Scientist: A phenylalanine sits on a helix of our target, a DUF1491 family protein from Rhodobacterales, with a small helical binder modelled against it.

The target sequence: MNVRITTEFWISAYRKRLQLLEIPAFVVKKGDDTAGSILIKLNRLDGNAELFHRTLNENFDREWTLFSAASETEIDNTITQQLKFDADLWVLEVEDKNGRHLLDDKSLNA

The starting binder: DEFEEYPISDLEYYVIYYLSSDPYFDSSDSYSSKSTRREYAKMDLELLEAALEAFEKEKPDSGEDSEEYDDFIDFLKDLIDDIRKYLQ

Backbone model:
């Protein structure tokens, strides 16, 4: 039996953790519930944004890494490009002036 | 108590269903009262603690499945800790 965390469970838990801190998190694009990849857009509410994704490290474990940091417009264009290549992709927007995306918590690498 | 009788895969689905059905997860709903948010957090906590206990009992001793269980258990523990912190 596969016990790996489904994408929809990860998304639900991540949004819950942010909501407990009163950090808004919106699903911009819903992807595949079971195994869809995830992009996290951090909107710093100053015209700039950061985009995060998971990559494999040396041990073949996933970890969150910075994909791009630019103006929000440039980040949105990047998201649009990524969605052309992957219809199963989830996109979330996290809004926080202080940049509290929580993705440095190692359990969220799962 | 109903969670103790489900296979592990059904428990994961049940947890996802309840967590996803929490109206607080519709993050645009800023009008939820503090008492309502706390009540859903308590319900989530009870469900997640039961899920954690079940996964810890079902974890195989070794192999790739053991590592996947460890990842899931760590994920649940951090979520549970955040909810407990909120409820303090």
């Amino acid at each position: 039996m596969n016990v790996r965390i489904t994408t929809e469970f990860w998304i639900s838990a991540y949004r819950k953790r942010l909501q407990l801190l009163e950090i808004p998190a919106f699903v911009v694009k819903k992807g595949d519930d079971t195994a869809g990849s995830i992009l996290i857009k951090l909107n710093r509410l100053d015209g700039n944004a950061e985009l995060f994704h998971r990559t494999l490290n040396e041990n073949f474990d996933r970890e969150w890494t910075l994909f791009s940091a630019a103006s929000e417009t440039e980040i949105d264009n990047t998201i649009t490009q990524q969605l052309k290549f992957d219809a199963d992709l989830w996109v979330l927007e996290v809004e926080d002036k202080n940049g509290r995306h929580l993705l440095d918590d190692k359990s969220l690498n799962a | 108590d109903e969670f103790e009788e489900y296979p592990i895969s059904d428990l994961e689905y049940y947890v996802i269903y309840y967590l996803s059905s929490d109206p607080y997860f519709d993050s645009s709903d800023s009008y939820s009262s503090k008492s309502t948010r706390r009540e859903y957090a308590k319900m989530d906590l009870e469900l997640l603690e039961a899920a954690l206990e079940a996964f810890e009992k079902e974890k195989p001793d070794s192999g790739e499945d053991s590592e996947e269980y460890d990842d899931f258990i760590d994920f649940l523990k951090d979520l549970i800790d955040d909810i407990r912190k909120y409820l303090q």

How do they meet?

Colleague: That phenylalanine, target F9, lies against the binder's first and third helices. Farther along, target K16 and R17 pair with binder aspartates. Structures and effects alike are computed, by comparing modelled interfaces, rather than measured.

Scientist: Each step mutates the best binder so far, the reference. What does L19F/F25N do?

Colleague: Predicted affinity falls. L19, in the first helix, and F25, in a loop, both cover target S12, and F25 also reaches target K16. Asparagine may cover them poorly, but the variant's placement is uncertain and either mutation could be responsible.

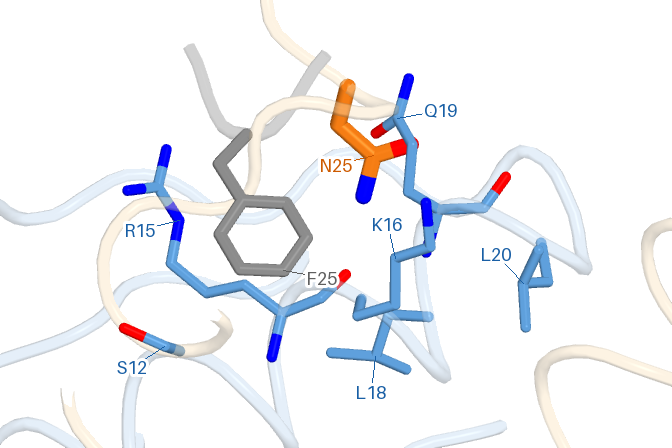
F25N laid onto the reference pose near target S12, R15 and K16, with the old side chain gray, the new one orange and target residues blue. Each close-up shows one of several predicted models, with close polar atoms joined by dashes; a bond that most other predictions lack is treated as absent in the text.

Scientist: And F25E/D82A?

Colleague: Predicted affinity is essentially unchanged, so the reference stays. E25 trades the ring's contacts for a salt bridge to target R15, while A82, in the third helix, gives up one to target R17. The gain and losses may cancel.

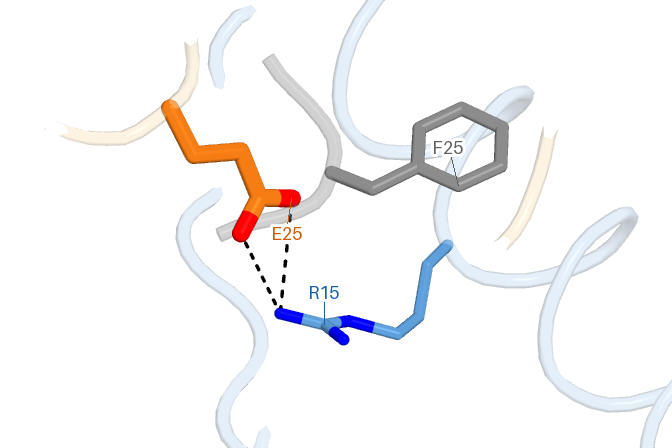
F25E and target R15, with the old binder laid onto the new pose.

Scientist: What about Y69F/D74N/F75A/L79Y, all in the third helix?

Colleague: It is predicted to bind far worse, with no reliable pose. In the reference, F75 spans target I5, F9, W10, A13 and L108, while L79 rests against target A13, K16 and R17. Alanine probably leaves a hollow and tyrosine may crowd its spot, though the effects are inseparable.

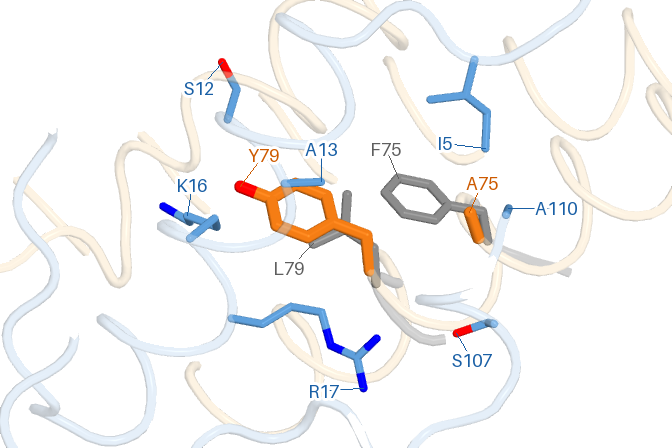
F75A and L79Y laid onto the reference pose near target I5, A13, K16 and R17.

Scientist: How does F72E/L76A fare?

Colleague: Predicted affinity drops sharply. F72 covers target V3, I5 and F9, and L76 also touches target F9. The variant has no dependable placement, plausibly because a charge and a tiny side chain replace the cover over a greasy patch.

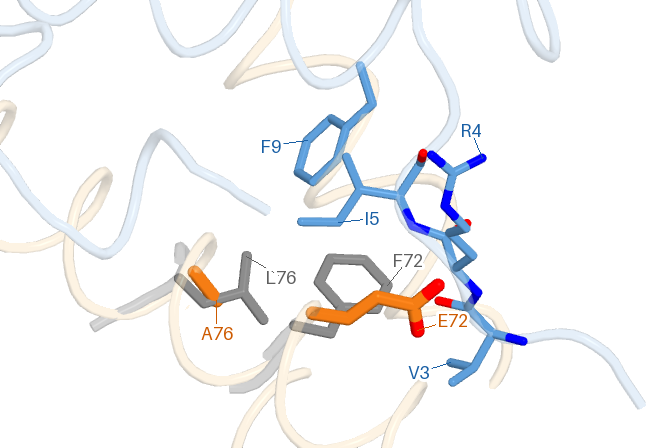
F72E and L76A laid onto the reference pose near target V3, I5 and F9.

Scientist: And F75Y/L76M?

Colleague: This is expected to be a much weaker binder, and its position is unresolved. Tyrosine's hydroxyl may lack room or a partner where F75 sits, or flexible methionine may fit less well beside target F9.

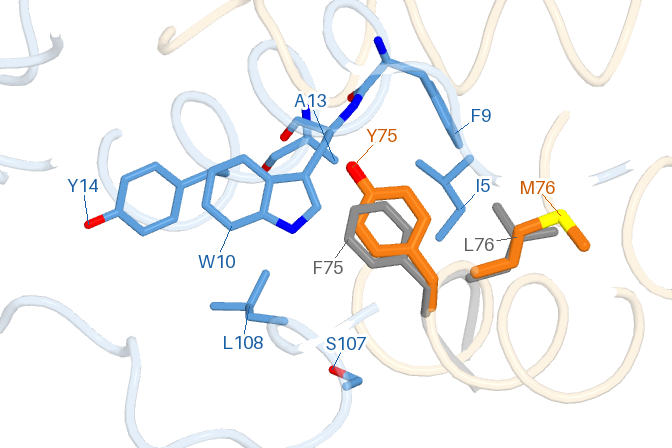
F75Y and L76M laid onto the reference pose near target F9, W10 and A13.

Scientist: What happens with S20D/R37K/F72R/F75L?

Colleague: It is far inferior by the score, without a trustworthy pose. S20 and R37 only graze the target, so I suspect the loss of both rings around target I5 and F9, especially with a charged arginine replacing one.

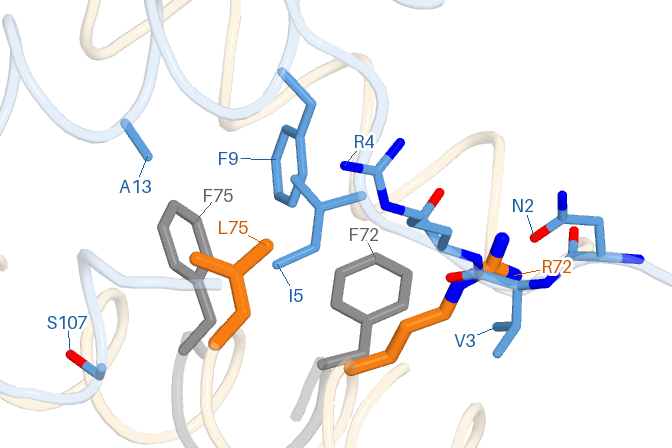
F75L and F72R laid onto the reference pose near target V3, I5 and F9.

Scientist: What about K34L/S66N?

Colleague: Predicted affinity rises, making this the new reference. Neither position, in the second helix and a loop respectively, steadily touches the target before or after. Elsewhere, binder E68 meets target R4, but binder D22 loses its salt bridge to target K16. The contacts don't explain the gain.

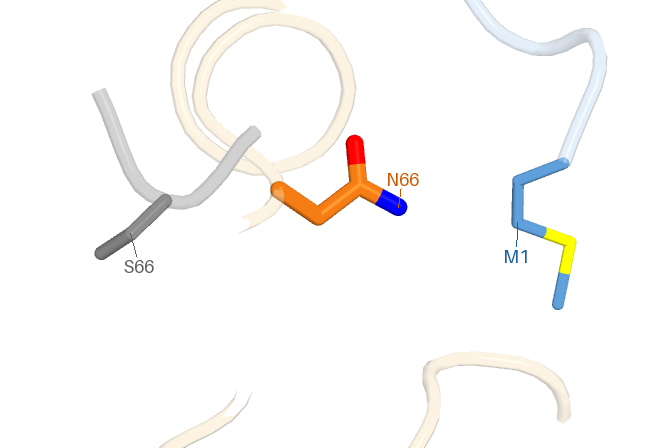
S66N near target M1.

Scientist: And Y24M/E68D?

Colleague: It is predicted to bind better and is carried forward. Y24, in a loop, leans on target Q19, whereas methionine finds no steady partner here. The shorter D68 keeps touching target R4. Binder D22 regains its salt bridge to target K16, which may help, though binder F55 slips off target V3.

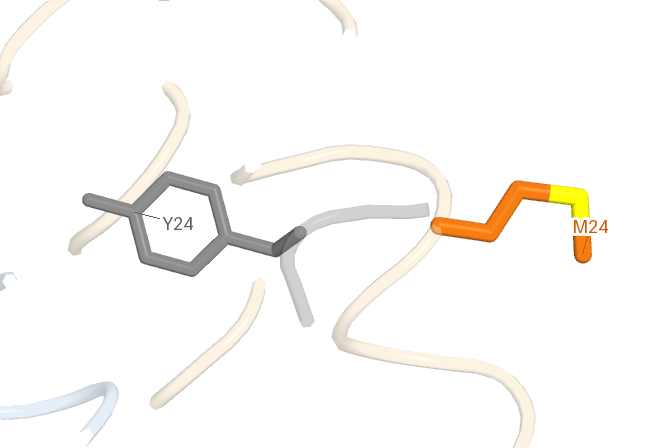
Y24M, with the old binder laid onto the new pose and no target residue close enough to draw.

Scientist: What does I16Y/L79E do?

Colleague: Predicted affinity decreases steeply, and the model cannot settle on a placement. I16 fits against target E8 and F9, where tyrosine may be too bulky. Glutamate might seem suited to target K16 and R17, but L79 also covers target A13, an awkward place to bury a charge.

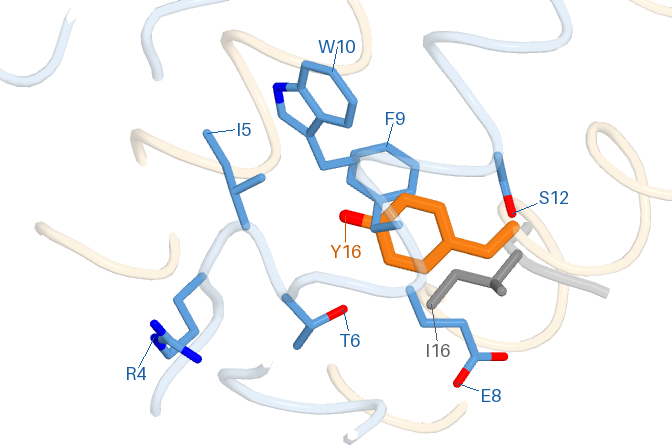
I16Y laid onto the reference pose near target E8, F9 and S12.

Scientist: And D26Q/L79V?

Colleague: A much weaker binder is expected, with an uncertain pose. D26, in a loop, only brushes target Q19. Valine remains nonpolar but is shorter than leucine and less comfortable in a helix, so it may not span target A13, K16 and R17.

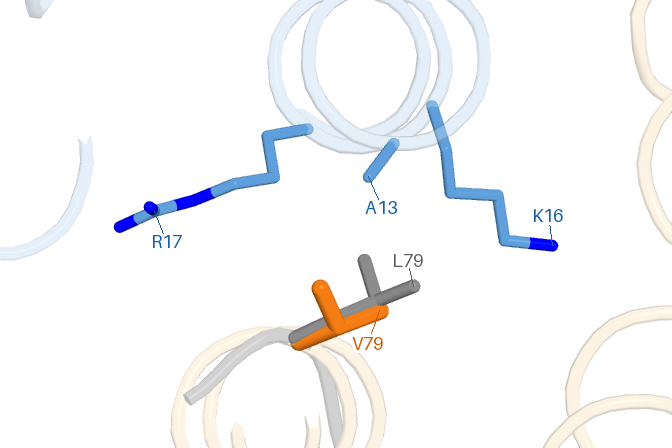
L79V near target A13, K16 and R17.

Scientist: How about E12D/L19M/P23I/Y69F?

Colleague: Predicted affinity falls a long way. M19 keeps target K16 but exchanges target S12 for F9, and F69 adds target M1 to V3. D12 only skims the target, and I23 has no steady contact. Binder D68 gains a salt bridge, but those to target K16 and E22 vanish, and binder E67 and D78 approach target D61 and D105. That repulsion may contribute.

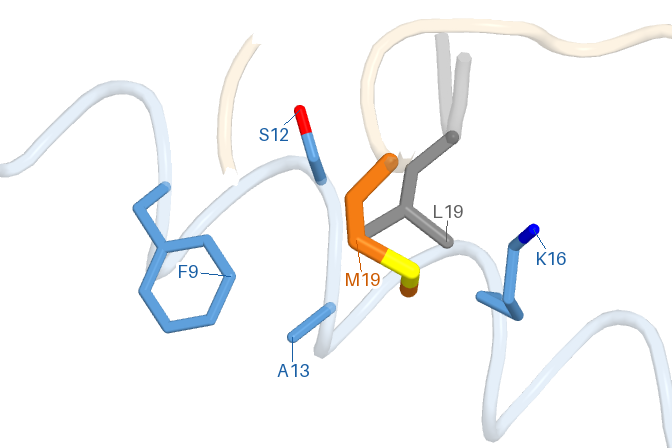
L19M near target F9, S12, A13 and K16.

Scientist: What comes of I8M/E58Y/Y69E/F75E?

Colleague: By the score it is greatly inferior, and no convincing pose emerges. I8 and E58 lie by target M1. The likelier trouble is putting acids where Y69 covers target V3 and F75 covers the hydrophobic patch around target F9.

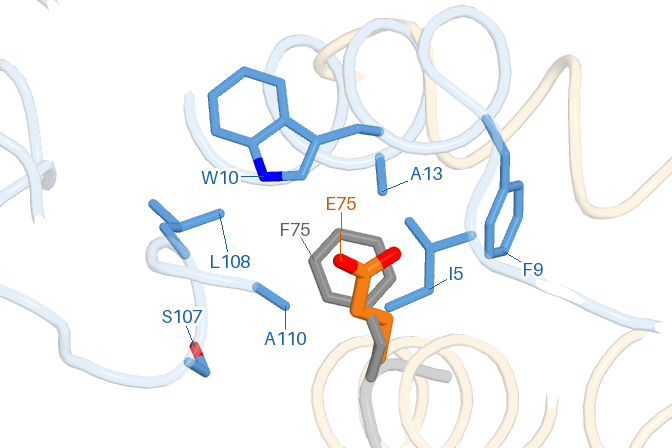
F75E laid onto the reference pose near target I5, F9, W10 and A13.

Scientist: And V15I/L19F/Y69L/F72L?

Colleague: Predicted affinity increases, and this becomes the reference. I15 presses against target F9, which valine only grazes. F19 retains target S12 and K16, L69 retains target V3, and L72 keeps target I5 and F9 while releasing V3 and R4. Binder E12 now hydrogen-bonds to target T6, including its backbone. Smaller third-helix side chains may let the first helix settle closer, though no mutation is isolated. L19F also appears in the first step, so F25N looks the likelier problem there.

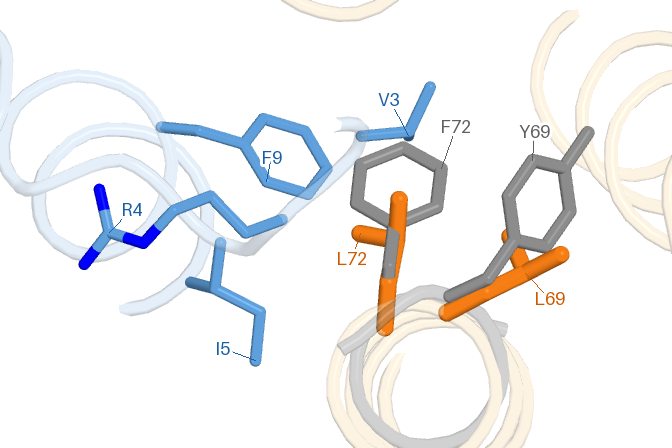
F72L and Y69L near target V3, R4, I5 and F9.

Scientist: What about E58R/Y86K?

Colleague: It is predicted to bind much worse, with its placement in doubt. Y86, at the end of the third helix, covers target L20. Lysine would offer less nonpolar surface and bring positive charge near target R17. The charge reversal at binder 58, which hardly meets target M1, could also matter.

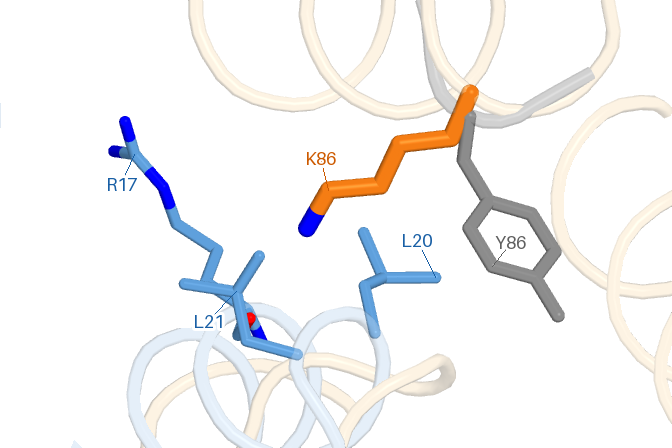
Y86K laid onto the reference pose near target R17, L20 and L21.

Scientist: And I16L/S28D/F55K/L76R?

Colleague: Predicted affinity plunges, and the pose is unreliable. I16 meets target E8 and F9, S28 target P24, and F55 target V3, while L76 now just brushes target F9. Positive charges at 55 and 76 could disturb the interface or the binder's own fold.

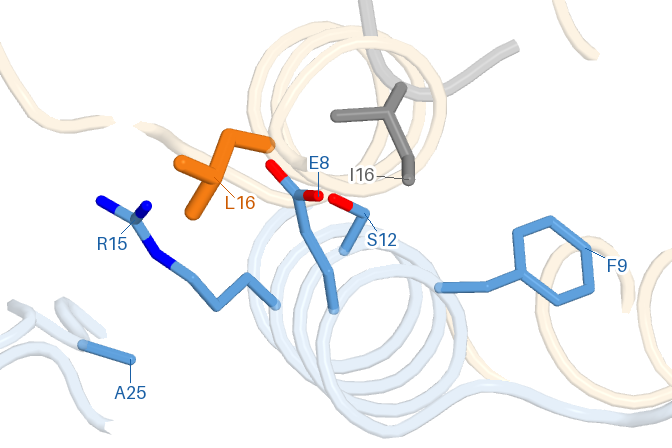
I16L laid onto the reference pose near target E8, F9 and S12.

Scientist: What does S28D/L76T give?

Colleague: It too is expected to be a far weaker binder, with no secure placement. Aspartate beside target P24 may be repelled by target E22, and threonine at 76 may support the helix poorly. Both steps containing S28D also change L76, so the cause stays open.

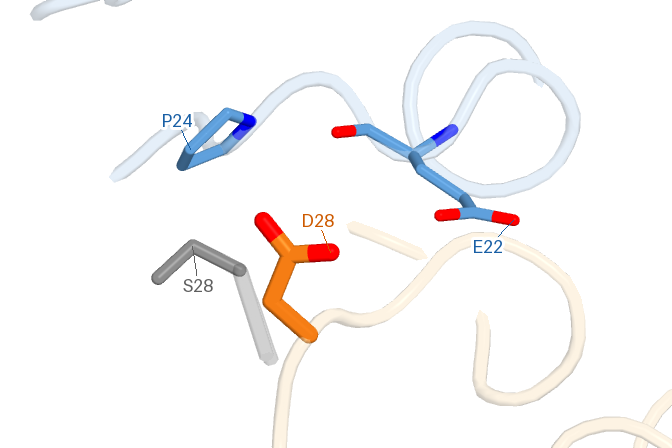
S28D laid onto the reference pose near target E22 and P24.

Scientist: And I16N/R37H/L69M/F75M?

Colleague: Predicted affinity decreases greatly, and the pose is indeterminate. R37 touches target E22 and L69 touches target V3. More suspect are the polar asparagine replacing I16 against target F9, and the flexible methionine replacing F75's broad ring.

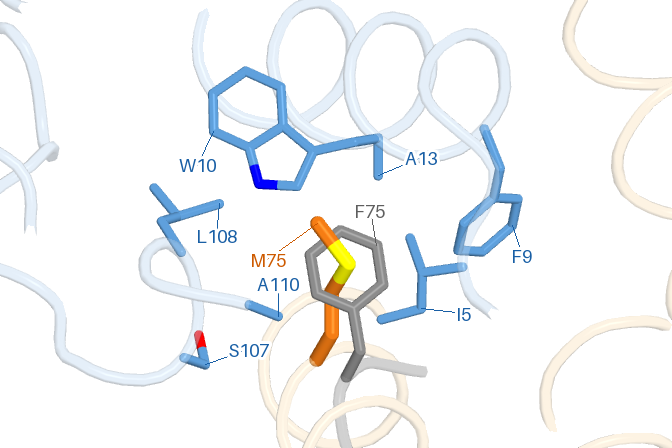
F75M laid onto the reference pose near target I5, F9, W10 and A13.

Scientist: Which design is best overall?

Colleague: The one combining K34L/S66N, Y24M/E68D and V15I/L19F/Y69L/F72L. It is predicted to bind far better than the start, with a confidently modelled interface.

Its sequence: DEFEEYPISDLEYYIIYYFSSDPMFDSSDSYSSLSTRREYAKMDLELLEAALEAFEKEKPDSGEDNEDLDDLIDFLKDLIDDIRKYLQ

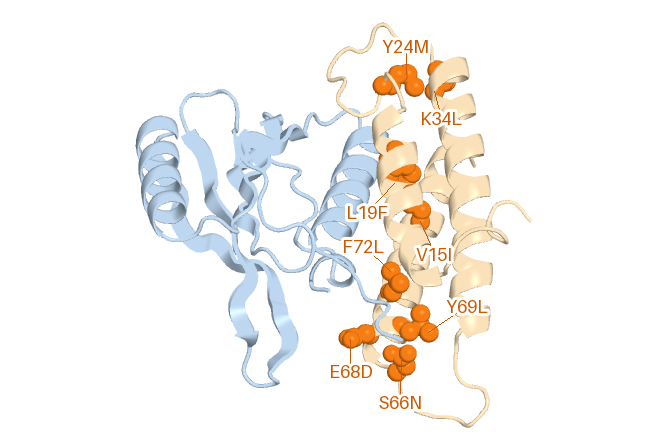
The final complex, with the target pale blue, the binder pale orange and side chains differing from the start as orange spheres.

Scientist: So what does this target want?

Colleague: The predictions favor nonpolar cover around target F9, from binder I15, I16, L72 and F75, extended by L79 over target A13. Leucine serves at binder 69 and 72, and phenylalanine at 19. At the ends, binder F55 and L69 cover target V3, while I83 and Y86 cover target L20. Around this core, they favor acids: binder E12 for hydrogen bonds to target T6, D22 and D44 for target K16, D26 for target R15, and D82 for target R17.

They argue against charges in the hydrophobic patch, and perhaps against extra acids near target E22 or D105. Every step replacing binder I16, F75, L76 or L79 is predicted to bind far worse, although each changes other positions too.